# Mutating a nanobody against VapC15

The target was ribonuclease VapC15 from Mycobacterium tuberculosis: MIVDTSVWIAYLSTSESLASRWLADRIAADSTVIVPEVVMMELLIGKTDEDTAALRRRLLQRFAIEPLAPVRDAEDAAAIHRRCRRGGDTVRSLIDCQVAAMALRIGVAVAHRDRDYEAIRTHCGLRTEPLF

The starting nanobody, numbered sequentially along its chain, was: QWQLVESGGGLVQAGGSLRLSCTASGFTLSRFSMGWYRQTAGNEREWVAFIFRPGLILYADSVKGRFTISRDNAKNTVYLQMNSLKPEDTAVYYCAALDLGGDGSSHWGQGTPVTVSS

In silico complex, binder last:
Amino acid sequence: MIVDTSVWIAYLSTSESLASRWLADRIAADSTVIVPEVVMMELLIGKTDEDTAALRRRLLQRFAIEPLAPVRDAEDAAAIHRRCRRGGDTVRSLIDCQVAAMALRIGVAVAHRDRDYEAIRTHCGLRTEPLF
Amino acid sequence: QWQLVESGGGLVQAGGSLRLSCTASGFTLSRFSMGWYRQTAGNEREWVAFIFRPGLILYADSVKGRFTISRDNAKNTVYLQMNSLKPEDTAVYYCAALDLGGDGSSHWGQGTPVTVSS
């Protein structure tokens, strides 16, 4: 299963949430967690100092970091965005489209707390685990 | 007032053990990700061990297998058990409570010196 940026932020937060507990349970059970490279980028950009970025990097390096497939994932992400927009939903994050393209290519679901993925589910058949 | 207070530092021979404690007052430790950092004279502070709020634990490669971090939420305290100490572990050890999720809140202790003699 791919775990989106929104779930990682919930996991790292001081607040309890469904997403935070879900990811904690998945990690404790040693269940598969896939980190797309673009999710790693979002998490390392952060509002915090270099110490926080370094800890986030150490955390993510414990999991499978998955690169985008050159060309294919970019083309598929663009097609996902257009298909959603024709269906009445403008996906706000191009990174969400890239994550969705990867998920569809490798045949896995996306765990998320971001409504963009439910729009992509509706229009493109993405499998999702919403954690609001 | 929010405070973190470290204790348990001191002088120990190489191969020995120490247990550091860090107690929070004025806030609930279990809401934060907790860590230990250390600093030698003239160098930048370095990360040693970290327990994320939900429970995942990470160690720096230099201490893995020798140091153990733990948390006692009832005592509002985090511990660092340091075994098989080396002269290279000589530093001032700092406890930190961090919000890694985005708001950037952090609390730091005053530091407790550890000296490992050969």

Every structure and binding outcome here came from computation rather than experiment.

1. When it came to mutating the nanobody's leucine 56 to phenylalanine, predicted binding got worse than with the starting design, which remained the baseline. In CDR2, leucine had grazed target Tyr11, Ile27 and Leu59, while the ring rested on target Leu59 and Arg62. Binder Arg53, however, lost contact with target Thr14 and Ser20, which may have outweighed the added packing.

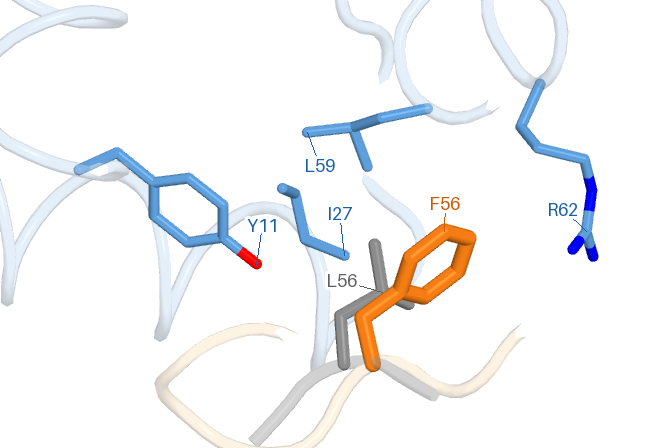
Leucine 56 (gray) to phenylalanine (orange), with target Tyr11, Ile27, Leu59 and Arg62 (blue). Only one of the repeated predictions is pictured each time, with dashes for its possible hydrogen bonds; some don't hold up in repeat predictions, and the text doesn't count them.

2. The proline 54 to isoleucine mutant was a worse predicted binder than the baseline. This CDR2 side chain kept target Tyr11 and reached target Ser20 and Ala24, but neighboring Arg53 lost its salt bridge to target Glu16 and hydrogen bond to target Ser20. Greasy bulk seemed a poor trade for polar bonds.

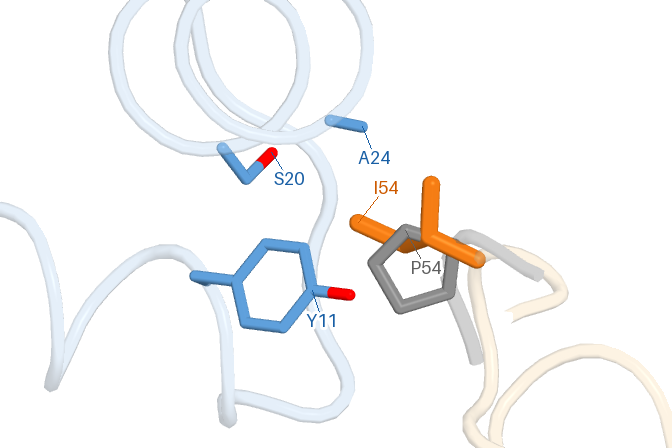
Proline 54 to isoleucine, with target Tyr11, Ser20 and Ala24.

3. For arginine 31 to asparagine, phenylalanine 32 to leucine and leucine 56 to proline, computed affinity was similar to the baseline's. In CDR1, Asn31 gained a hydrogen bond to target Glu16 and Leu32 stayed on target Thr14. Binder Pro56 met target Leu59 and Arg62, but the loss of Arg53's salt bridge perhaps offset these gains.

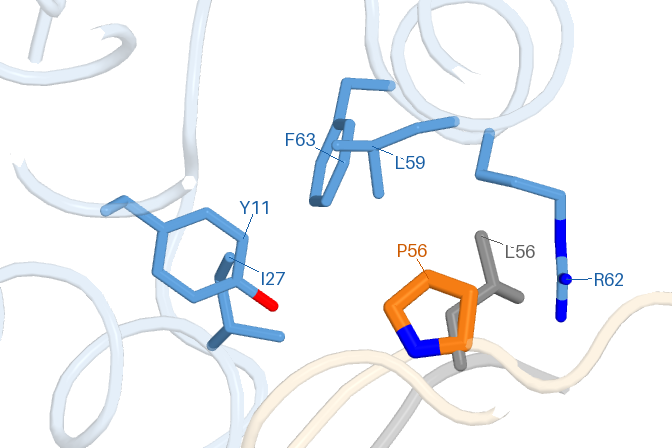
Leucine 56 to proline, with the old binder overlaid on the new pose, near target Leu59 and Arg62.

4. After arginine 53 to tyrosine, proline 54 to threonine and glycine 104 to tyrosine, the binder showed a loss in modelled affinity. Tyr53 hydrogen-bonded to the target backbone but, being neutral, could not replace the salt bridge. Thr54 bonded to target Tyr11, while CDR3 position 104 still made no lasting contact. No mutation could be blamed individually.

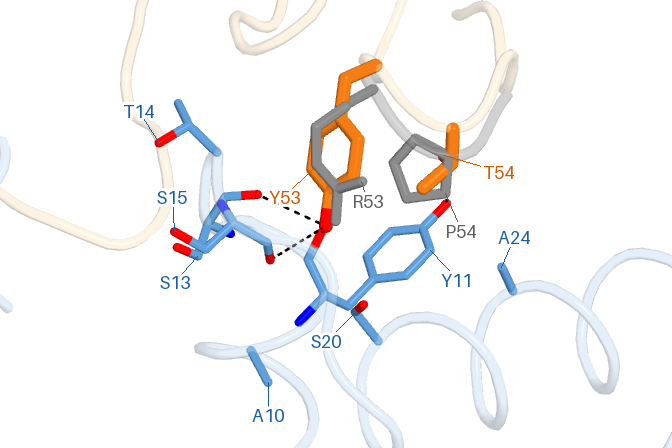
Arginine 53 to tyrosine and proline 54 to threonine, with target Tyr11, Ser13, Thr14 and Ser15.

5. With phenylalanine 32 to tyrosine, proline 54 to asparagine and glycine 101 to alanine, predicted binding stayed about where it was. Tyr32 kept target Thr14, and Asn54 hydrogen-bonded to target Tyr11. In CDR3, Ala101 traded glycine's backbone hydrogen bond with target Leu12 for packing against target Leu12 and Ser13.

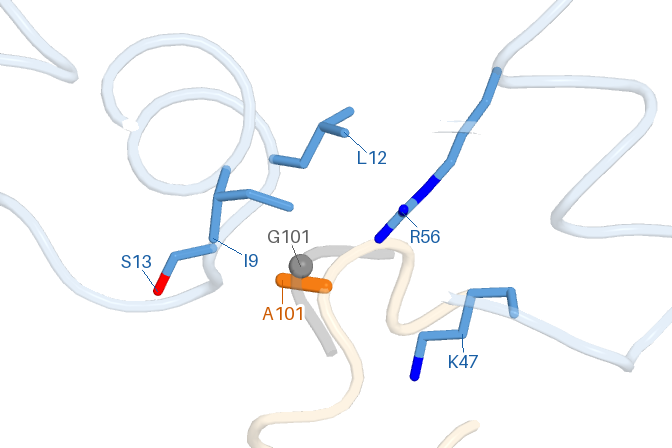
Glycine 101 to alanine, with target Leu12 and Ser13.

6. The arginine 53 to serine mutant was predicted to bind worse than the baseline. Arginine had engaged target Ser13, Thr14, Glu16 and Ser20, whereas serine only brushed target Tyr11 and Ser13. This lone mutation suggested that the site rewarded reach and positive charge.

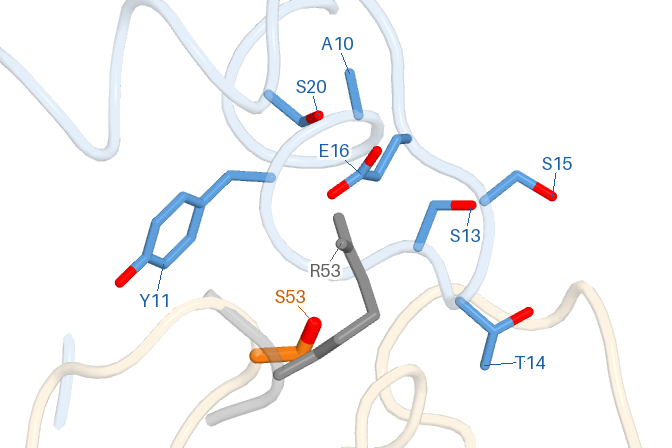
Arginine 53 to serine, with target Ser13, Thr14, Glu16 and Ser20.

7. For phenylalanine 52 to leucine, isoleucine 57 to tryptophan and glycine 104 to tyrosine, expected affinity was close to the baseline's. The pose shifted, and CDR2's Leu52 lay against target Leu55 and Leu59, where phenylalanine had covered target Leu12 and Leu59. Binder Trp57 bonded to target Arg62 through its backbone, while Tyr104 found no steady partner.

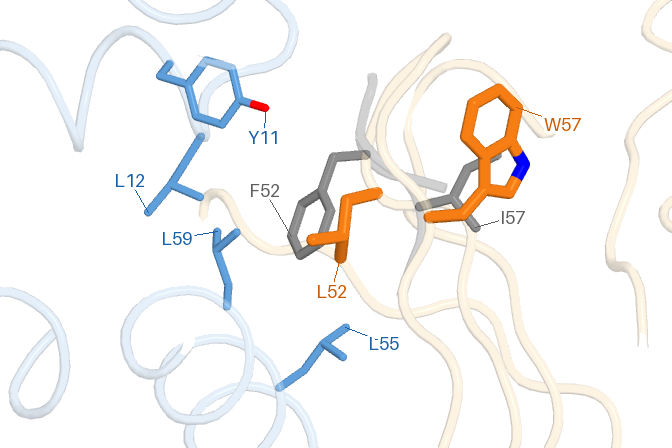
Phenylalanine 52 to leucine and isoleucine 57 to tryptophan, with target Leu12, Leu55 and Leu59.

8. After proline 54 to aspartate, the binder showed a large gain in predicted affinity and became the baseline. Proline had simply rested on target Tyr11; aspartate also hydrogen-bonded to it and touched target Ala24. Binder Tyr37 and Leu100 gained bonds to the backbones of target Asp51 and Leu12, respectively. A carboxylate is a good partner for a tyrosine hydroxyl, although threonine and asparagine had also bonded there, in combinations that brought no gain.

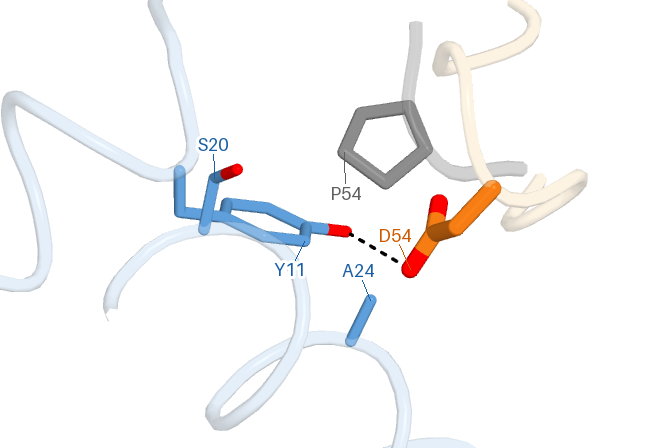
Proline 54 to aspartate, with target Tyr11, Ser20 and Ala24.

9. When it came to phenylalanine 32 to tyrosine, serine 33 to alanine and leucine 56 to phenylalanine, modelled binding got slightly better, and all three were carried forward. Tyr32 stayed on target Thr14, and Ala33 sat off the interface. Phe56 replaced glancing contacts with packing against target Ile27, Leu59 and Arg62. It had hurt on its own, so either context mattered or its companions supplied the gain.

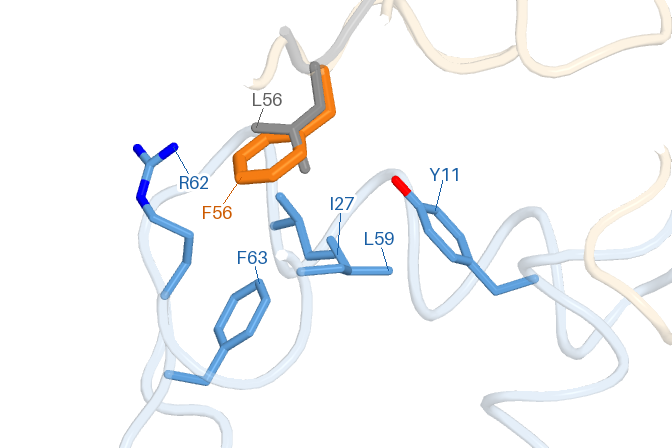
Leucine 56 to phenylalanine, with target Ile27, Leu59 and Arg62.

10. The isoleucine 57 to leucine mutant was about as good a predicted binder as the baseline. A faint contact with target Arg62 became a hydrogen bond from the binder's backbone, which needs no particular side chain. Meanwhile, binder Asp61 lost a salt bridge to target Arg58.

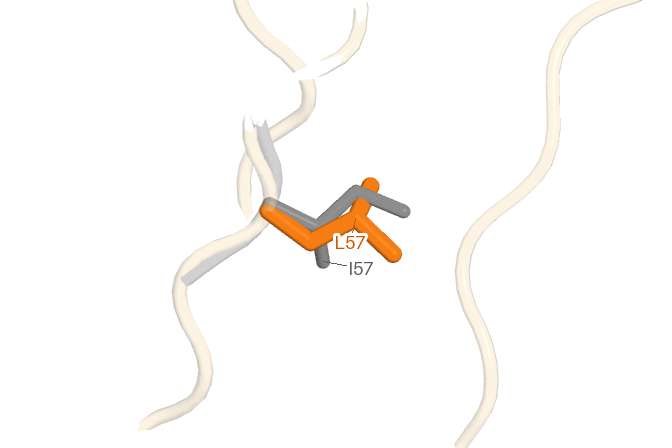
Isoleucine 57 to leucine, with no target residue close enough to draw.

11. For arginine 31 to serine, leucine 98 to alanine and glycine 102 to proline, computed affinity was lower than the baseline's. Position 31 remained peripheral, and CDR3's Pro102 reached target Ile9. However, binder positions 98 and 100 both lost target Thr52, and framework Tyr37 and Arg45 lost their bonds to target Asp51.

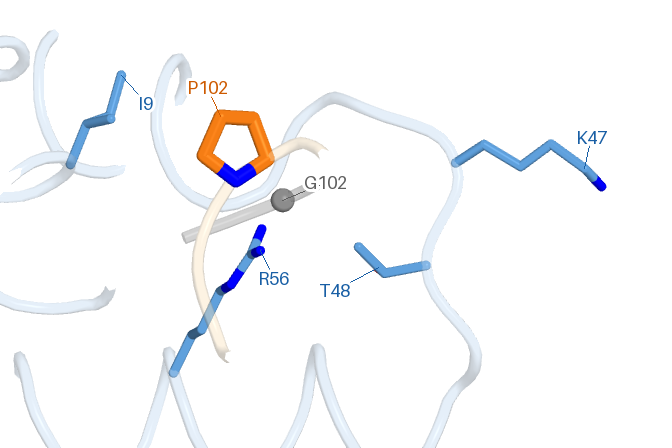
Glycine 102 to proline, with target Ile9, Lys47 and Arg56.

12. After arginine 31 to threonine, alanine 33 to glycine and glycine 102 to proline, predicted affinity was level with the baseline's. Binder positions 31 and 33 still made little or no contact, and Pro102 again met target Ile9. Because proline was tolerated here, shortening Leu98 became the likelier cause of the previous loss.

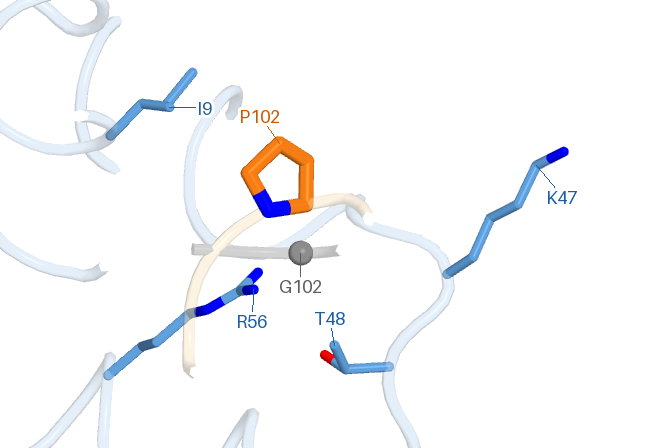
Glycine 102 to proline, with target Ile9, Lys47 and Arg56.

13. With methionine 34 to serine, predicted binding got better, and this mutant became the baseline. Neither side chain at this CDR1 position held a steady contact with the target. Framework Trp47 picked up target Ala54 and binder Arg53 left target Thr14, but these small changes did not explain the gain.

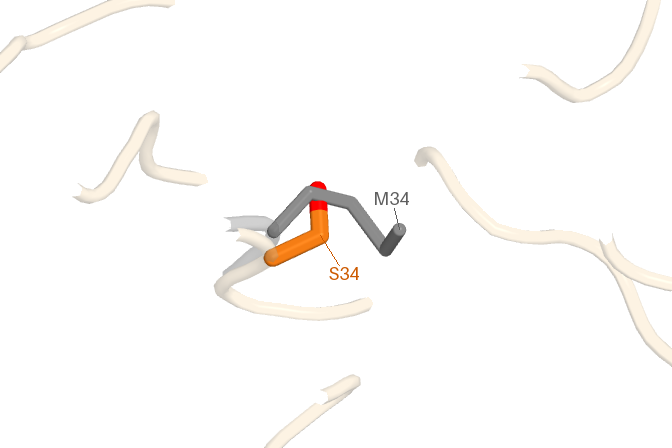
Methionine 34 to serine, with no target residue close enough to draw.

14. The mutant combining arginine 31 to leucine, aspartate 54 to methionine and leucine 98 to asparagine was a far worse predicted binder than the baseline. Leu31 lacked the hydrogen bond arginine now made to target Thr14's backbone. Met54 lay against target Tyr11, Arg21 and Ala24 but gave up the bond to that tyrosine. Position 98 only skimmed the target before and after. The lost polar bonds were plausible causes, though neither was isolated.

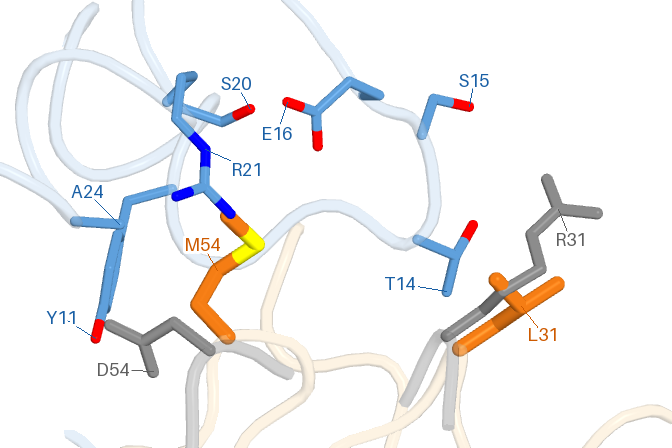
Aspartate 54 to methionine and arginine 31 to leucine, with target Tyr11, Thr14, Arg21 and Ala24.

15. For arginine 31 to serine, serine 34 to alanine and aspartate 54 to proline, modelled affinity was similar to the baseline's. Positions 31 and 54 lost their hydrogen bonds to target Thr14 and Tyr11, while binder Arg53 formed new ones with that tyrosine. These may have compensated, and aspartate's earlier advantage over proline apparently depended on context.

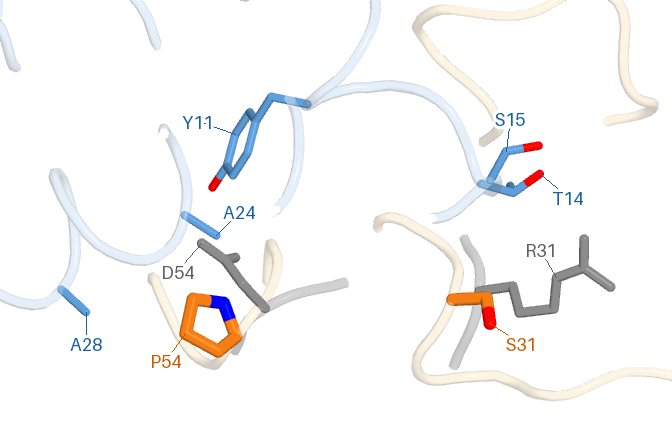
Aspartate 54 to proline and arginine 31 to serine, with target Tyr11, Thr14 and Ala24.

16. After phenylalanine 56 to glutamate, the binder showed a slight loss in expected affinity. Glutamate kept target Ile27 and formed a salt bridge with target Arg62, but no longer covered target Leu59. The charge pair seemingly fell just short of repaying the lost hydrophobic contact.

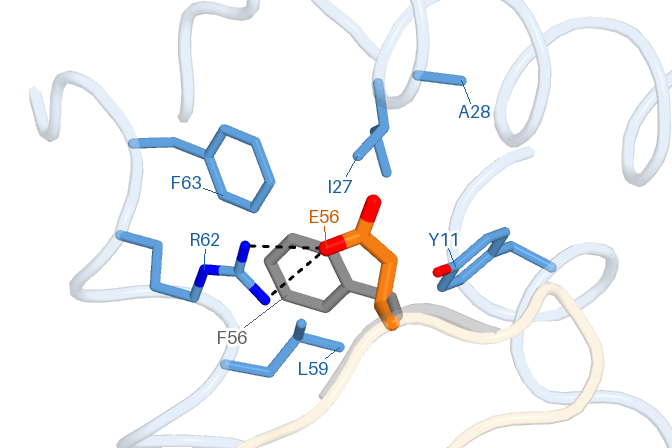
Phenylalanine 56 to glutamate, with target Ile27, Leu59 and Arg62.

17. When it came to arginine 31 to serine alone, predicted binding stayed about where it was. Serine lost the bond to target Thr14's backbone and merely grazed that loop, suggesting the bond contributed little.

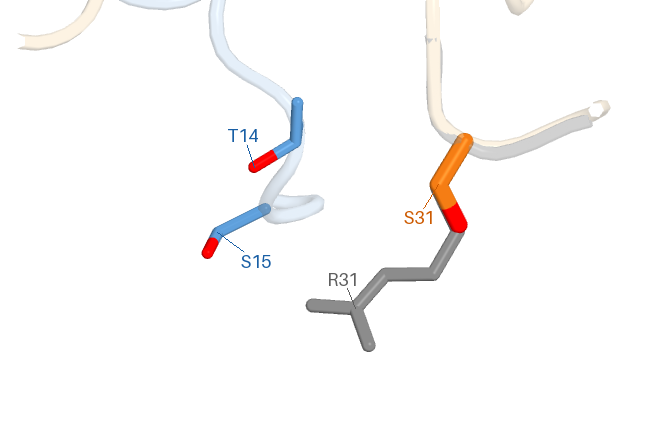
Arginine 31 to serine, with target Thr14 and Ser15.

The best design was mutant 13, which carried Tyr32, Ala33, Ser34, Asp54 and Phe56 and was predicted to bind far better than the start: QWQLVESGGGLVQAGGSLRLSCTASGFTLSRYASGWYRQTAGNEREWVAFIFRDGFILYADSVKGRFTISRDNAKNTVYLQMNSLKPEDTAVYYCAALDLGGDGSSHWGQGTPVTVSS

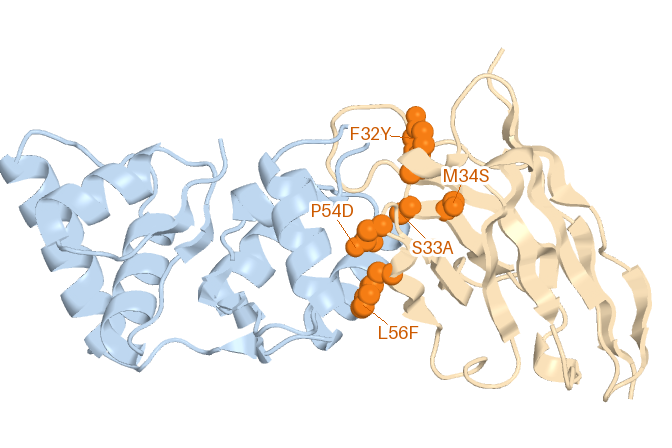
The final complex, with the target pale blue, the binder pale orange and side chains that differ from the start as orange spheres.

The predictions favored a binder whose CDR2 combined polar and hydrophobic contacts. On the polar side, they preferred a long, positive Arg53 beside target Glu16 and a short hydrogen-bond acceptor, Asp54, against target Tyr11, although proline was tolerated in one combination. On the hydrophobic side, binder Phe50, Phe52, Phe56 and Leu58, with framework Trp47, covered the helical surface around target Leu55 and Leu59. CDR3's Leu100 and Gly101 held target Leu12, while framework Arg45 and Asp61 paired with target Asp51 and Arg58, though most of these supporting residues were never varied.

The predictions also favored serine over methionine at binder position 34, and left room for variation at 31 and 57. They argued against replacing Arg53, placing bulky hydrophobic residues at 54 and, less certainly, trimming Leu98.